Researcher: The target is an SsgA family sporulation/cell division regulator from Streptosporangiaceae.

Target sequence: MSTNRTDQTTELGCYLPMWDEANDEFHNGWLTYRTDDPFFVRLEIEDWPLTVAAPRIVLLDGLNGRAECLSKPDRTALRVQPSSDGAYVLLGITQGDLLLAVFRTPADVLARHLVGMHELVPEQEEMTWIDWDTVIASLMQA

Starting nanobody, numbered sequentially: QVQLVESGGGLVQAEGSLRLSCLVSGDISLRFKVGWYRQAPGKQREFVARIGYRDRTKYADSVRGRFTISKDNSKKTLYLQMGSLQPEDTAVYYCRLEIANGYWGQGTQVTVSS

Structure prediction before any mutation:
Amino acid sequence: MSTNRTDQTTELGCYLPMWDEANDEFHNGWLTYRTDDPFFVRLEIEDWPLTVAAPRIVLLDGLNGRAECLSKPDRTALRVQPSSDGAYVLLGITQGDLLLAVFRTPADVLARHLVGMHELVPEQEEMTWIDWDTVIASLMQA
Amino acid sequence: QVQLVESGGGLVQAEGSLRLSCLVSGDISLRFKVGWYRQAPGKQREFVARIGYRDRTKYADSVRGRFTISKDNSKKTLYLQMGSLQPEDTAVYYCRLEIANGYWGQGTQVTVSS
């Protein structure tokens, strides 16, 4: 089945309350999920300079154990794991050898957002949401 | 490794001005929060000013209107312009990179005589 679903593109914006563990500061955070980029989720944090992209599978794995991914730019990495009591997820952001921040967000909030993303684009159906004609055209111009 | 080095301290008469500098070395951008703190003899270190993402600033009430924090990202330098100085501003001034593994400078002495 080679159905292109890009004419049905949808974006989910999802609020996360986030606490900076090192500085004891609250930040509003947002996850953005787009069906035309179905493997990735973007995290934006109020008053913080980096937007972090992560595979949605890394966020899901991080609810159940330790997971990590490289992100952009400039040697940025995201580490995701549950807190010791399981009530929170810890999001560690590094750049090179520097630990820039550790944010804490409620695990149930993150989990509900991931459920919503998977209801919109089920696992194993991600490829049907990519506009392969556009991707191929841009590679041919490179 | 990140290092912070303050300079510009010294002795100044009351009502005078000083400009402190903090050079940040290492592979880190000044887009993260950076700030100034001070410690007078026998007192706890206290917050003075901070500049963060998109140049958002915060000042302690005791310095608001007299001190101005700024930065130059290309020179990786944080500044504190101190005006209308009073003897109670006498302290060692420290800069700090406010990331999770926070880094402090060694401090520079500011002494305000009456």
């Amino acid at each position: 089945m080679s159905t292109n679903r890009t004419d049905q593109t949808t974006e989910l914006g999802c609020y996360l309350p986030m606490w900076d563990e090192a500085n004891d500061e609250f930040h509003n955070g947002w996850l953005t999920y787009r069906t035309d980029d179905p493997f990735f989720v973007r995290l934006e944090i109020e008053d913080w300079p980096l937007t972090v992209a992560a595979p949605r599978i890394v966020l899901l794995d991080g609810l159940n154990g330790r997971a990590e991914c490289l992100s952009k730019p400039d040697r940025t990495a995201l580490r995701v794991q549950p807190s010791s009591d399981g009530a929170y997820v810890l999001l560690g952001i590094t750049q090179g050898d520097l630990l820039l921040a550790v944010f804490r967000t409620p695990a149930d909030v993150l989990a509900r957002h991931l459920v919503g993303m998977h209801e919109l684009v089920p696992e194993q159906e991600e490829m049907t949401w990519i506009d392969w004609d556009t991707v191929i055209a841009s590679l041919m111009q490179a | 490794q990140v290092q912070l080095v303050e300079s510009g301290g010294g002795l100044v008469q009351a009502e005078g001005s000083l400009r402190l500098s903090c050079l940040v070395s290492g592979d880190i951008s000044l887009r993260f929060k950076v700030g100034w703190y001070r410690q007078a003899p026998g007192k706890q270190r206290e917050f003075v000013a901070r500049i963060g993402y998109r140049d958002r600033t915060k000042y302690a009430d005791s310095v608001r209107g007299r001190f101005t924090i700024s930065k130059d990202n290309s020179k990786k330098t944080l500044y504190l312009q101190m005006g209308s100085l009073q003897p109670e501003d006498t302290a060692v001034y420290y800069c700090r990179l406010e990331i999770a593994n926070g880094y402090w400078g060694q401090g520079t002495q500011v002494t305000v005589s009456s």

Modeller: Every structure and change in binding here is a prediction, not a measurement.

Researcher: Binder Y53, in CDR2, rests against the target's D47, W48 and P49. How does Y53H change predicted affinity?

Modeller: Predicted affinity holds steady, so the parent sequence stays. Histidine touches the same loop residues, suggesting that a smaller ring suffices.

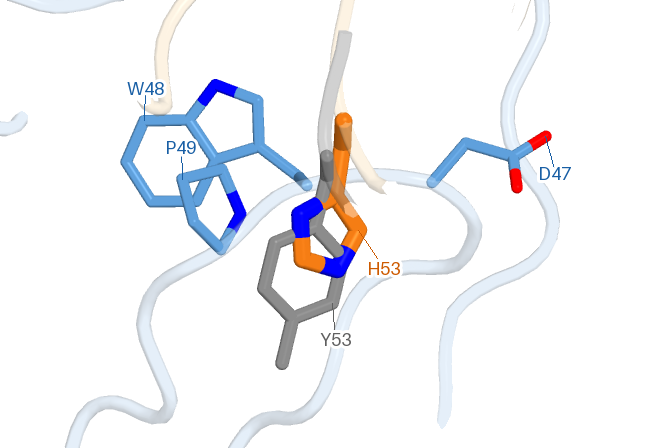
Y53H beside target D47, W48 and P49, with the old side chain gray, the new one orange and the target blue. These views use one predicted model apiece and draw its polar contacts as dashes; only those that persist from model to model count as bonds in the text.

Researcher: Binder I28 touches target L98, F32 meets target W48, P49, L50 and L100, and A100 pairs backbones with target L99 and L100. Would I28M, F32T, Y53M and A100G together hold more firmly?

Modeller: No, far less firmly in the prediction, and no reliable binding position emerges. Losing aromatic surface and loosening CDR3 with glycine could both contribute.

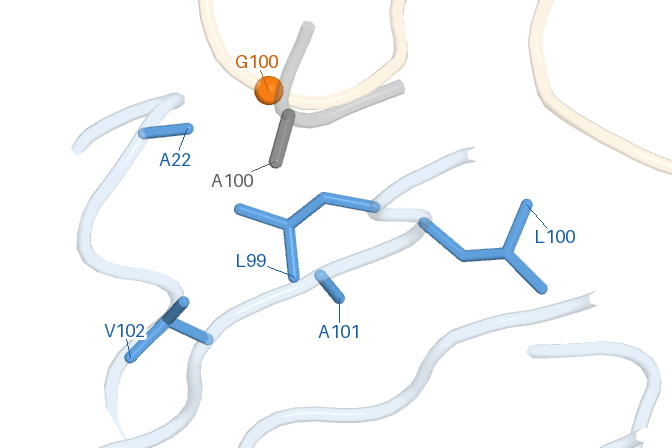
A100G, overlaid on the parent's pose, near target L99, L100 and A101.

Researcher: Binder R31, in CDR1, lies against target P49. Can I order R31D without worrying about losing binding?

Modeller: Yes, binding is predicted to improve, and this becomes the parent sequence. Aspartate also touches P49, so the contacts don't explain the gain.

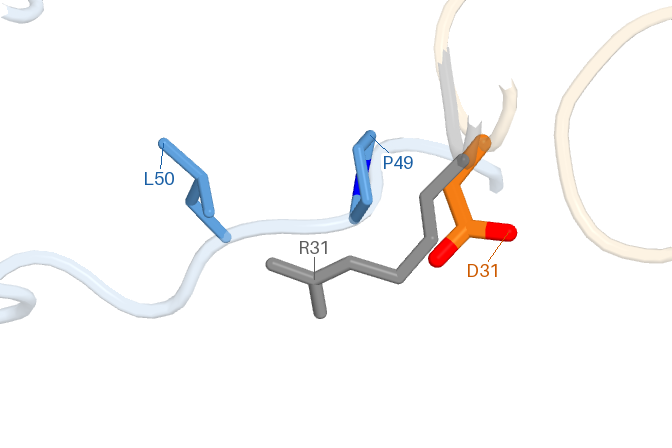
R31D near target P49 and L50.

Researcher: In the binder's CDR3, E98 grazes target N23, and A100 lies against target L99 and A101. What do E98M and A100V do alongside Y53H?

Modeller: Predicted affinity rises, and all three carry forward. M98 packs against target N23 and makes a backbone hydrogen bond to it. V100 keeps the packing and the backbone bond to target L99, though not to L100. Binder K33 gains a salt bridge to target D20, packing with E25 and a hydrogen bond to H27. Y53H alone made little difference, so the CDR3 pair probably matters more.

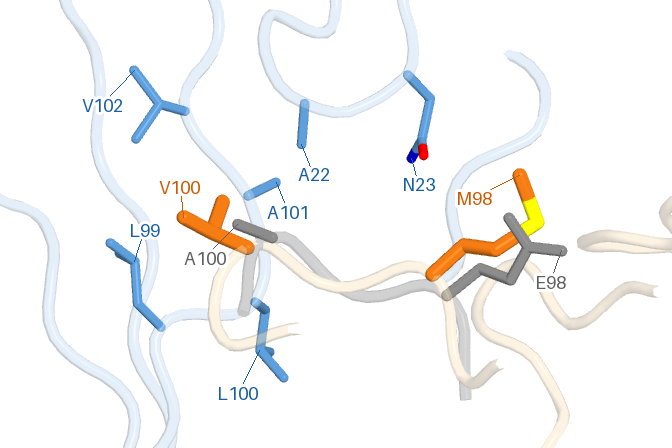
A100V and E98M near target N23, L99 and A101.

Researcher: Binder I28 touches target L98 and F32 covers the W48 patch, while S29 and G52 have no stable partners. Would I28F, S29T, F32L and G52S tighten the hold?

Modeller: Yes, the modelled hold is firmer, and this mutant is the new parent sequence. T29 hydrogen-bonds to target Q95, including through backbone. F28 packs against target L98, L32 keeps only W48 and L100, and S52 brushes D47. The Q95 link may outweigh contacts lost elsewhere, but no mutation can be credited alone.

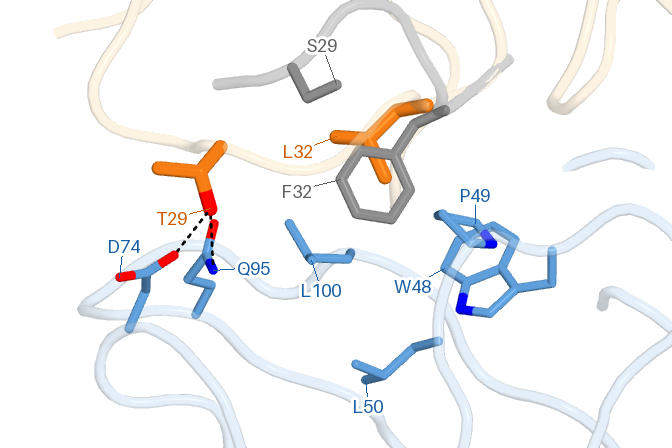
F32L and S29T near target W48, Q95 and L100.

Researcher: Binder L32 touches target W48 and L100, H53 the D47 loop, and V100 target L99 and A101. Is it safe to order the reversions L32F, H53Y and V100A?

Modeller: No, predicted binding drops. F32 regains target P49 and L50, and A100 its backbone bond to target L100. However, binder T29 loses Q95, and framework V2 loses target L98. Broader contact in one place seems to cost alignment in another.

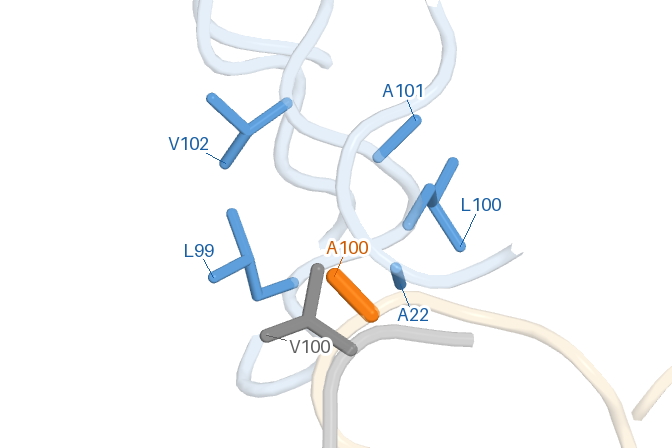
V100A beside target L99, L100 and A101.

Researcher: Binder F28 and Y103 lie against target L98, S52 brushes target D47, and R56 packs and forms a salt bridge with D47. Describe the effect of F28P, S52H, R56K and Y103F.

Modeller: Predicted affinity falls sharply. P28 and F103 still reach target L98, H52 makes only glancing contacts, and K56 keeps the salt bridge without the packing. Binder V2 and T29 lose their partners, perhaps because proline reshapes CDR1.

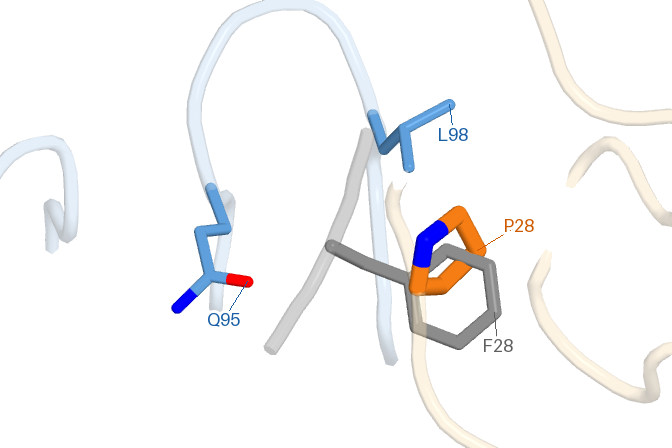
F28P near target Q95 and L98.

Researcher: Binder L30 touches target P49, while R96 skims target N23 and M98 bonds to it. Would L30Y, R96F and M98Q grip better?

Modeller: No, the computed grip is much weaker. Y30 reaches target L50, Q95 and L100 and hydrogen-bonds to T76. Q98 still bonds to N23, though not through backbone, and F96 has no lasting contact. Binder K33 loses target D20 and H27, and I99 loses target L98, which may outweigh the tyrosine's additions.

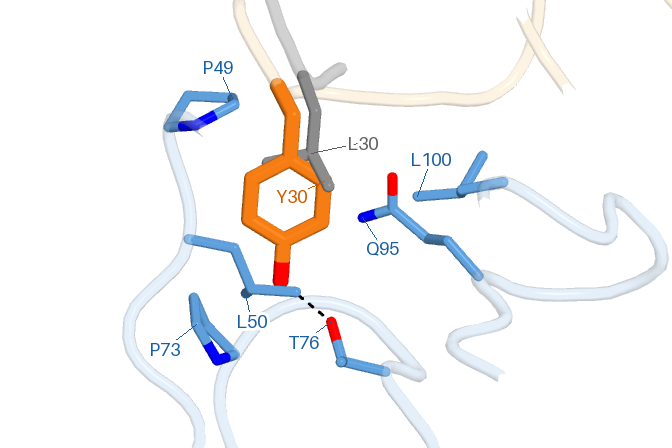
L30Y among target L50, T76, Q95 and L100.

Researcher: Binder F28 rests on target L98, S52 and R56 face D47, and R96 skims N23. Can I order F28H, S52T, R56N and R96G without losing binding?

Modeller: No, binding is expected to drop. T52 and N56 hydrogen-bond to target D47, but the salt bridge disappears. H28 and G96 make no stable contact, and binder V2 and T29 detach. The more polar histidine probably suits the target's leucine less well than phenylalanine does.

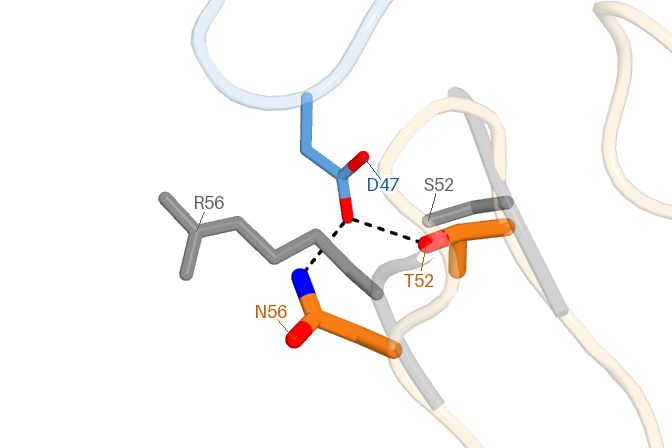
R56N and S52T beside target D47.

Researcher: Binder M98 has both packing and a backbone hydrogen bond with target N23. What does M98L alone do?

Modeller: Predicted affinity barely moves, and the parent sequence keeps methionine. Leucine preserves the backbone bond but not the packing, while binder L30 picks up target L100. Packing against N23 appears dispensable.

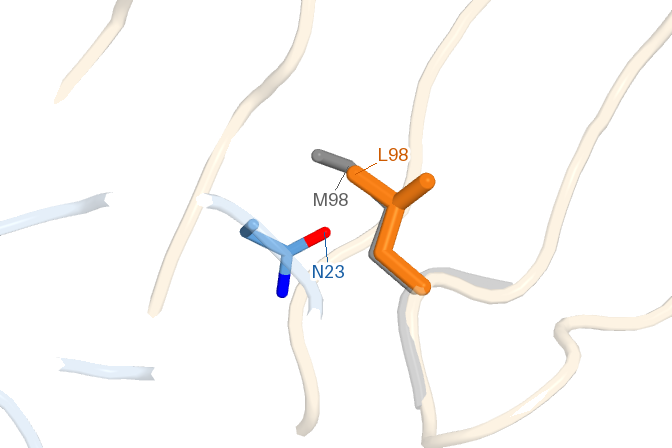
M98L beside target N23.

Researcher: At that same contact with target N23, would M98F hold more firmly?

Modeller: No, less firmly, by prediction. Phenylalanine packs against N23 but loses the backbone bond, and binder K33 loses target D20 and H27. Leucine preserved those links, so the rigid ring probably disturbs this polar region.

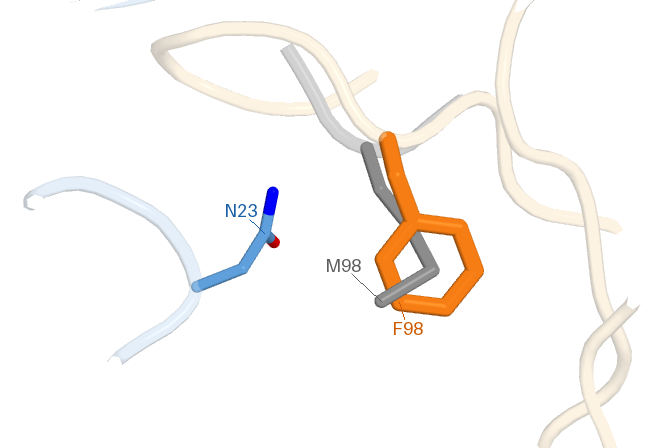
M98F beside target N23.

Researcher: Binder R50 and R56 form salt bridges with target E25 and D47 respectively, and I99 touches target L98 and L100. Can I safely order R50V, R56F and I99P?

Modeller: No, predicted binding drops steeply, and the model cannot place the binder with confidence. The mutant removes positive charges facing acidic residues, and proline may distort CDR3 where it meets the target's strand. Any of these could be responsible.

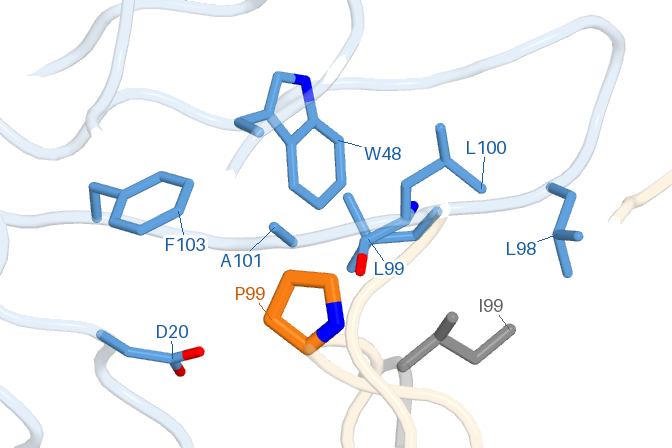
I99P near target L98, L99 and L100.

Researcher: Binder D31 now only grazes target P49, S52 brushes D47, and Y103 covers target L98. How do D31T, S52G and Y103L affect affinity?

Modeller: Predicted affinity falls a long way. T31 packs against P49, but G52 and L103 have no steady partners. Binder V2 and F28 also leave target L98, and T29 loses its backbone bond to Q95. The tyrosine may help organize the cluster around that leucine.

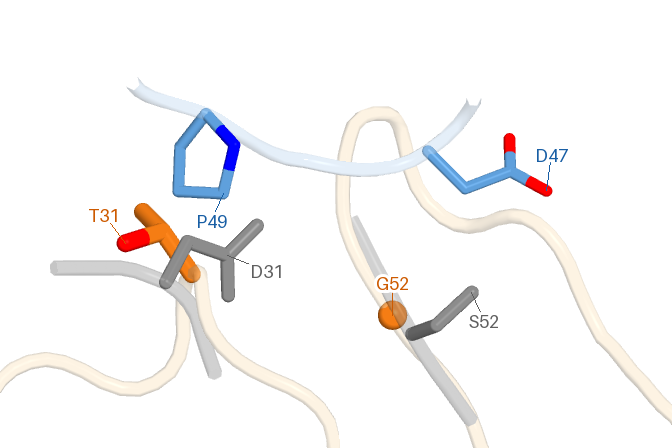
D31T and S52G near target D47 and P49.

Researcher: Given binder D31's light contact with target P49, would D31Y alone bind more firmly?

Modeller: No, it is predicted to bind far less firmly. Tyrosine reaches target L100, while binder L32 loses that residue and T29 loses Q95. New CDR2 bonds to target D47 do not compensate. Aspartate also beat arginine here, so a long or bulky side chain may crowd CDR1.

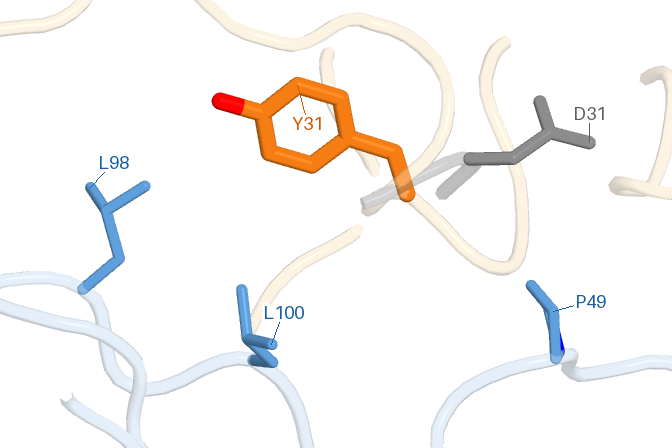
D31Y near target P49, L98 and L100.

Researcher: Binder H53 lies on target D47, W48 and P49, K58 skims E25, and M98 bonds to N23. Could I order H53I, K58H and M98Y without concern?

Modeller: No, expected binding drops substantially. I53 keeps the loop contacts, and H58 has no stable partner. Y98 packs against N23 without the backbone bond, binder K33 loses target D20 and H27, and I99 loses target L98. The resemblance to M98F suggests that the ring is part of the problem.

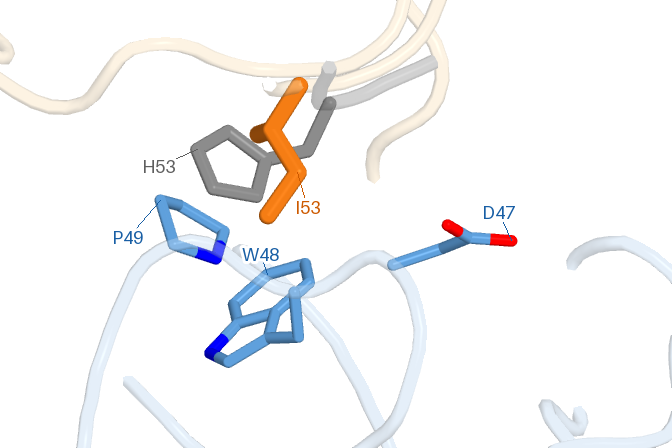
H53I against target D47, W48 and P49.

Researcher: Binder T29 bonds to target Q95, R96 skims N23, and Y103 packs against target L98. What follows from T29I, R96K and Y103R?

Modeller: Predicted affinity falls heavily. I29 lacks threonine's hydroxyl, gives up Q95 and just brushes target L50. K96 has no lasting contact, and R103 hardly reaches target L98. Losing both a polar anchor and aromatic packing plausibly explains the drop.

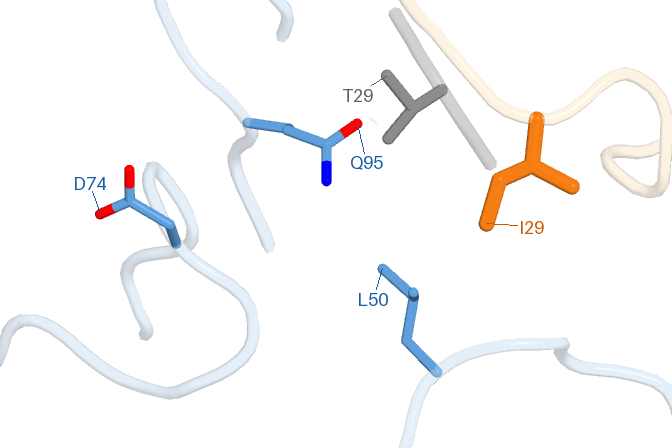
T29I near target L50 and Q95.

Researcher: Which design comes out best?

Modeller: The parent sequence carrying I28F, S29T, R31D, F32L, G52S, Y53H, E98M and A100V. It is predicted to bind far better than the starting nanobody, with a confidently modelled interface.

Final sequence: QVQLVESGGGLVQAEGSLRLSCLVSGDFTLDLKVGWYRQAPGKQREFVARISHRDRTKYADSVRGRFTISKDNSKKTLYLQMGSLQPEDTAVYYCRLMIVNGYWGQGTQVTVSS

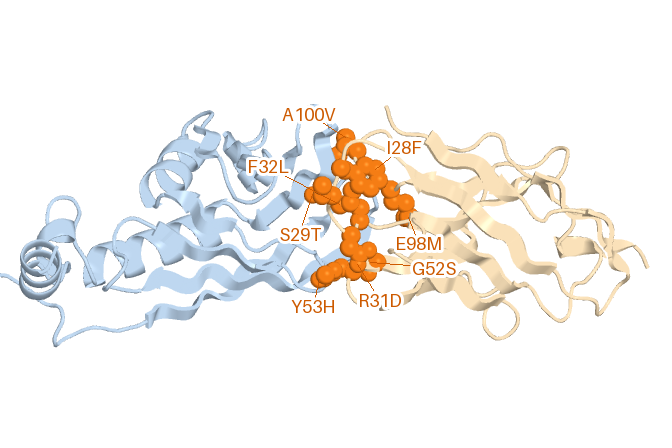
The final complex, with the target pale blue, the binder pale orange and the mutated side chains as orange spheres.

Researcher: What does this target want from a binder?

Modeller: The predictions favor hydrophobic cover for target L98, from binder V2, F28, I99 and Y103, with binder V100 pairing backbones with target L99. Binder L30 and L32 supply aliphatic packing around target W48, P49 and L100, while position 53 accepts histidine or tyrosine.

Around this core, they favor threonine at binder 29 for target Q95, and positive side chains facing the target's acids: K33 for D20 and E25, R50 for E25, and R56 for D47. Binder 98 does well with methionine or leucine, which keep the backbone bond to target N23, and binder 31 with aspartate.

The clearest things to avoid are tyrosine at binder 31 and phenylalanine at binder 98. Prolines in the contacting loops and loss of the ring at binder 103 also look unfavorable, though they appear only alongside other mutations. Extra contacts are not predicted to pay when they come at the expense of the links held by binder T29 or K33.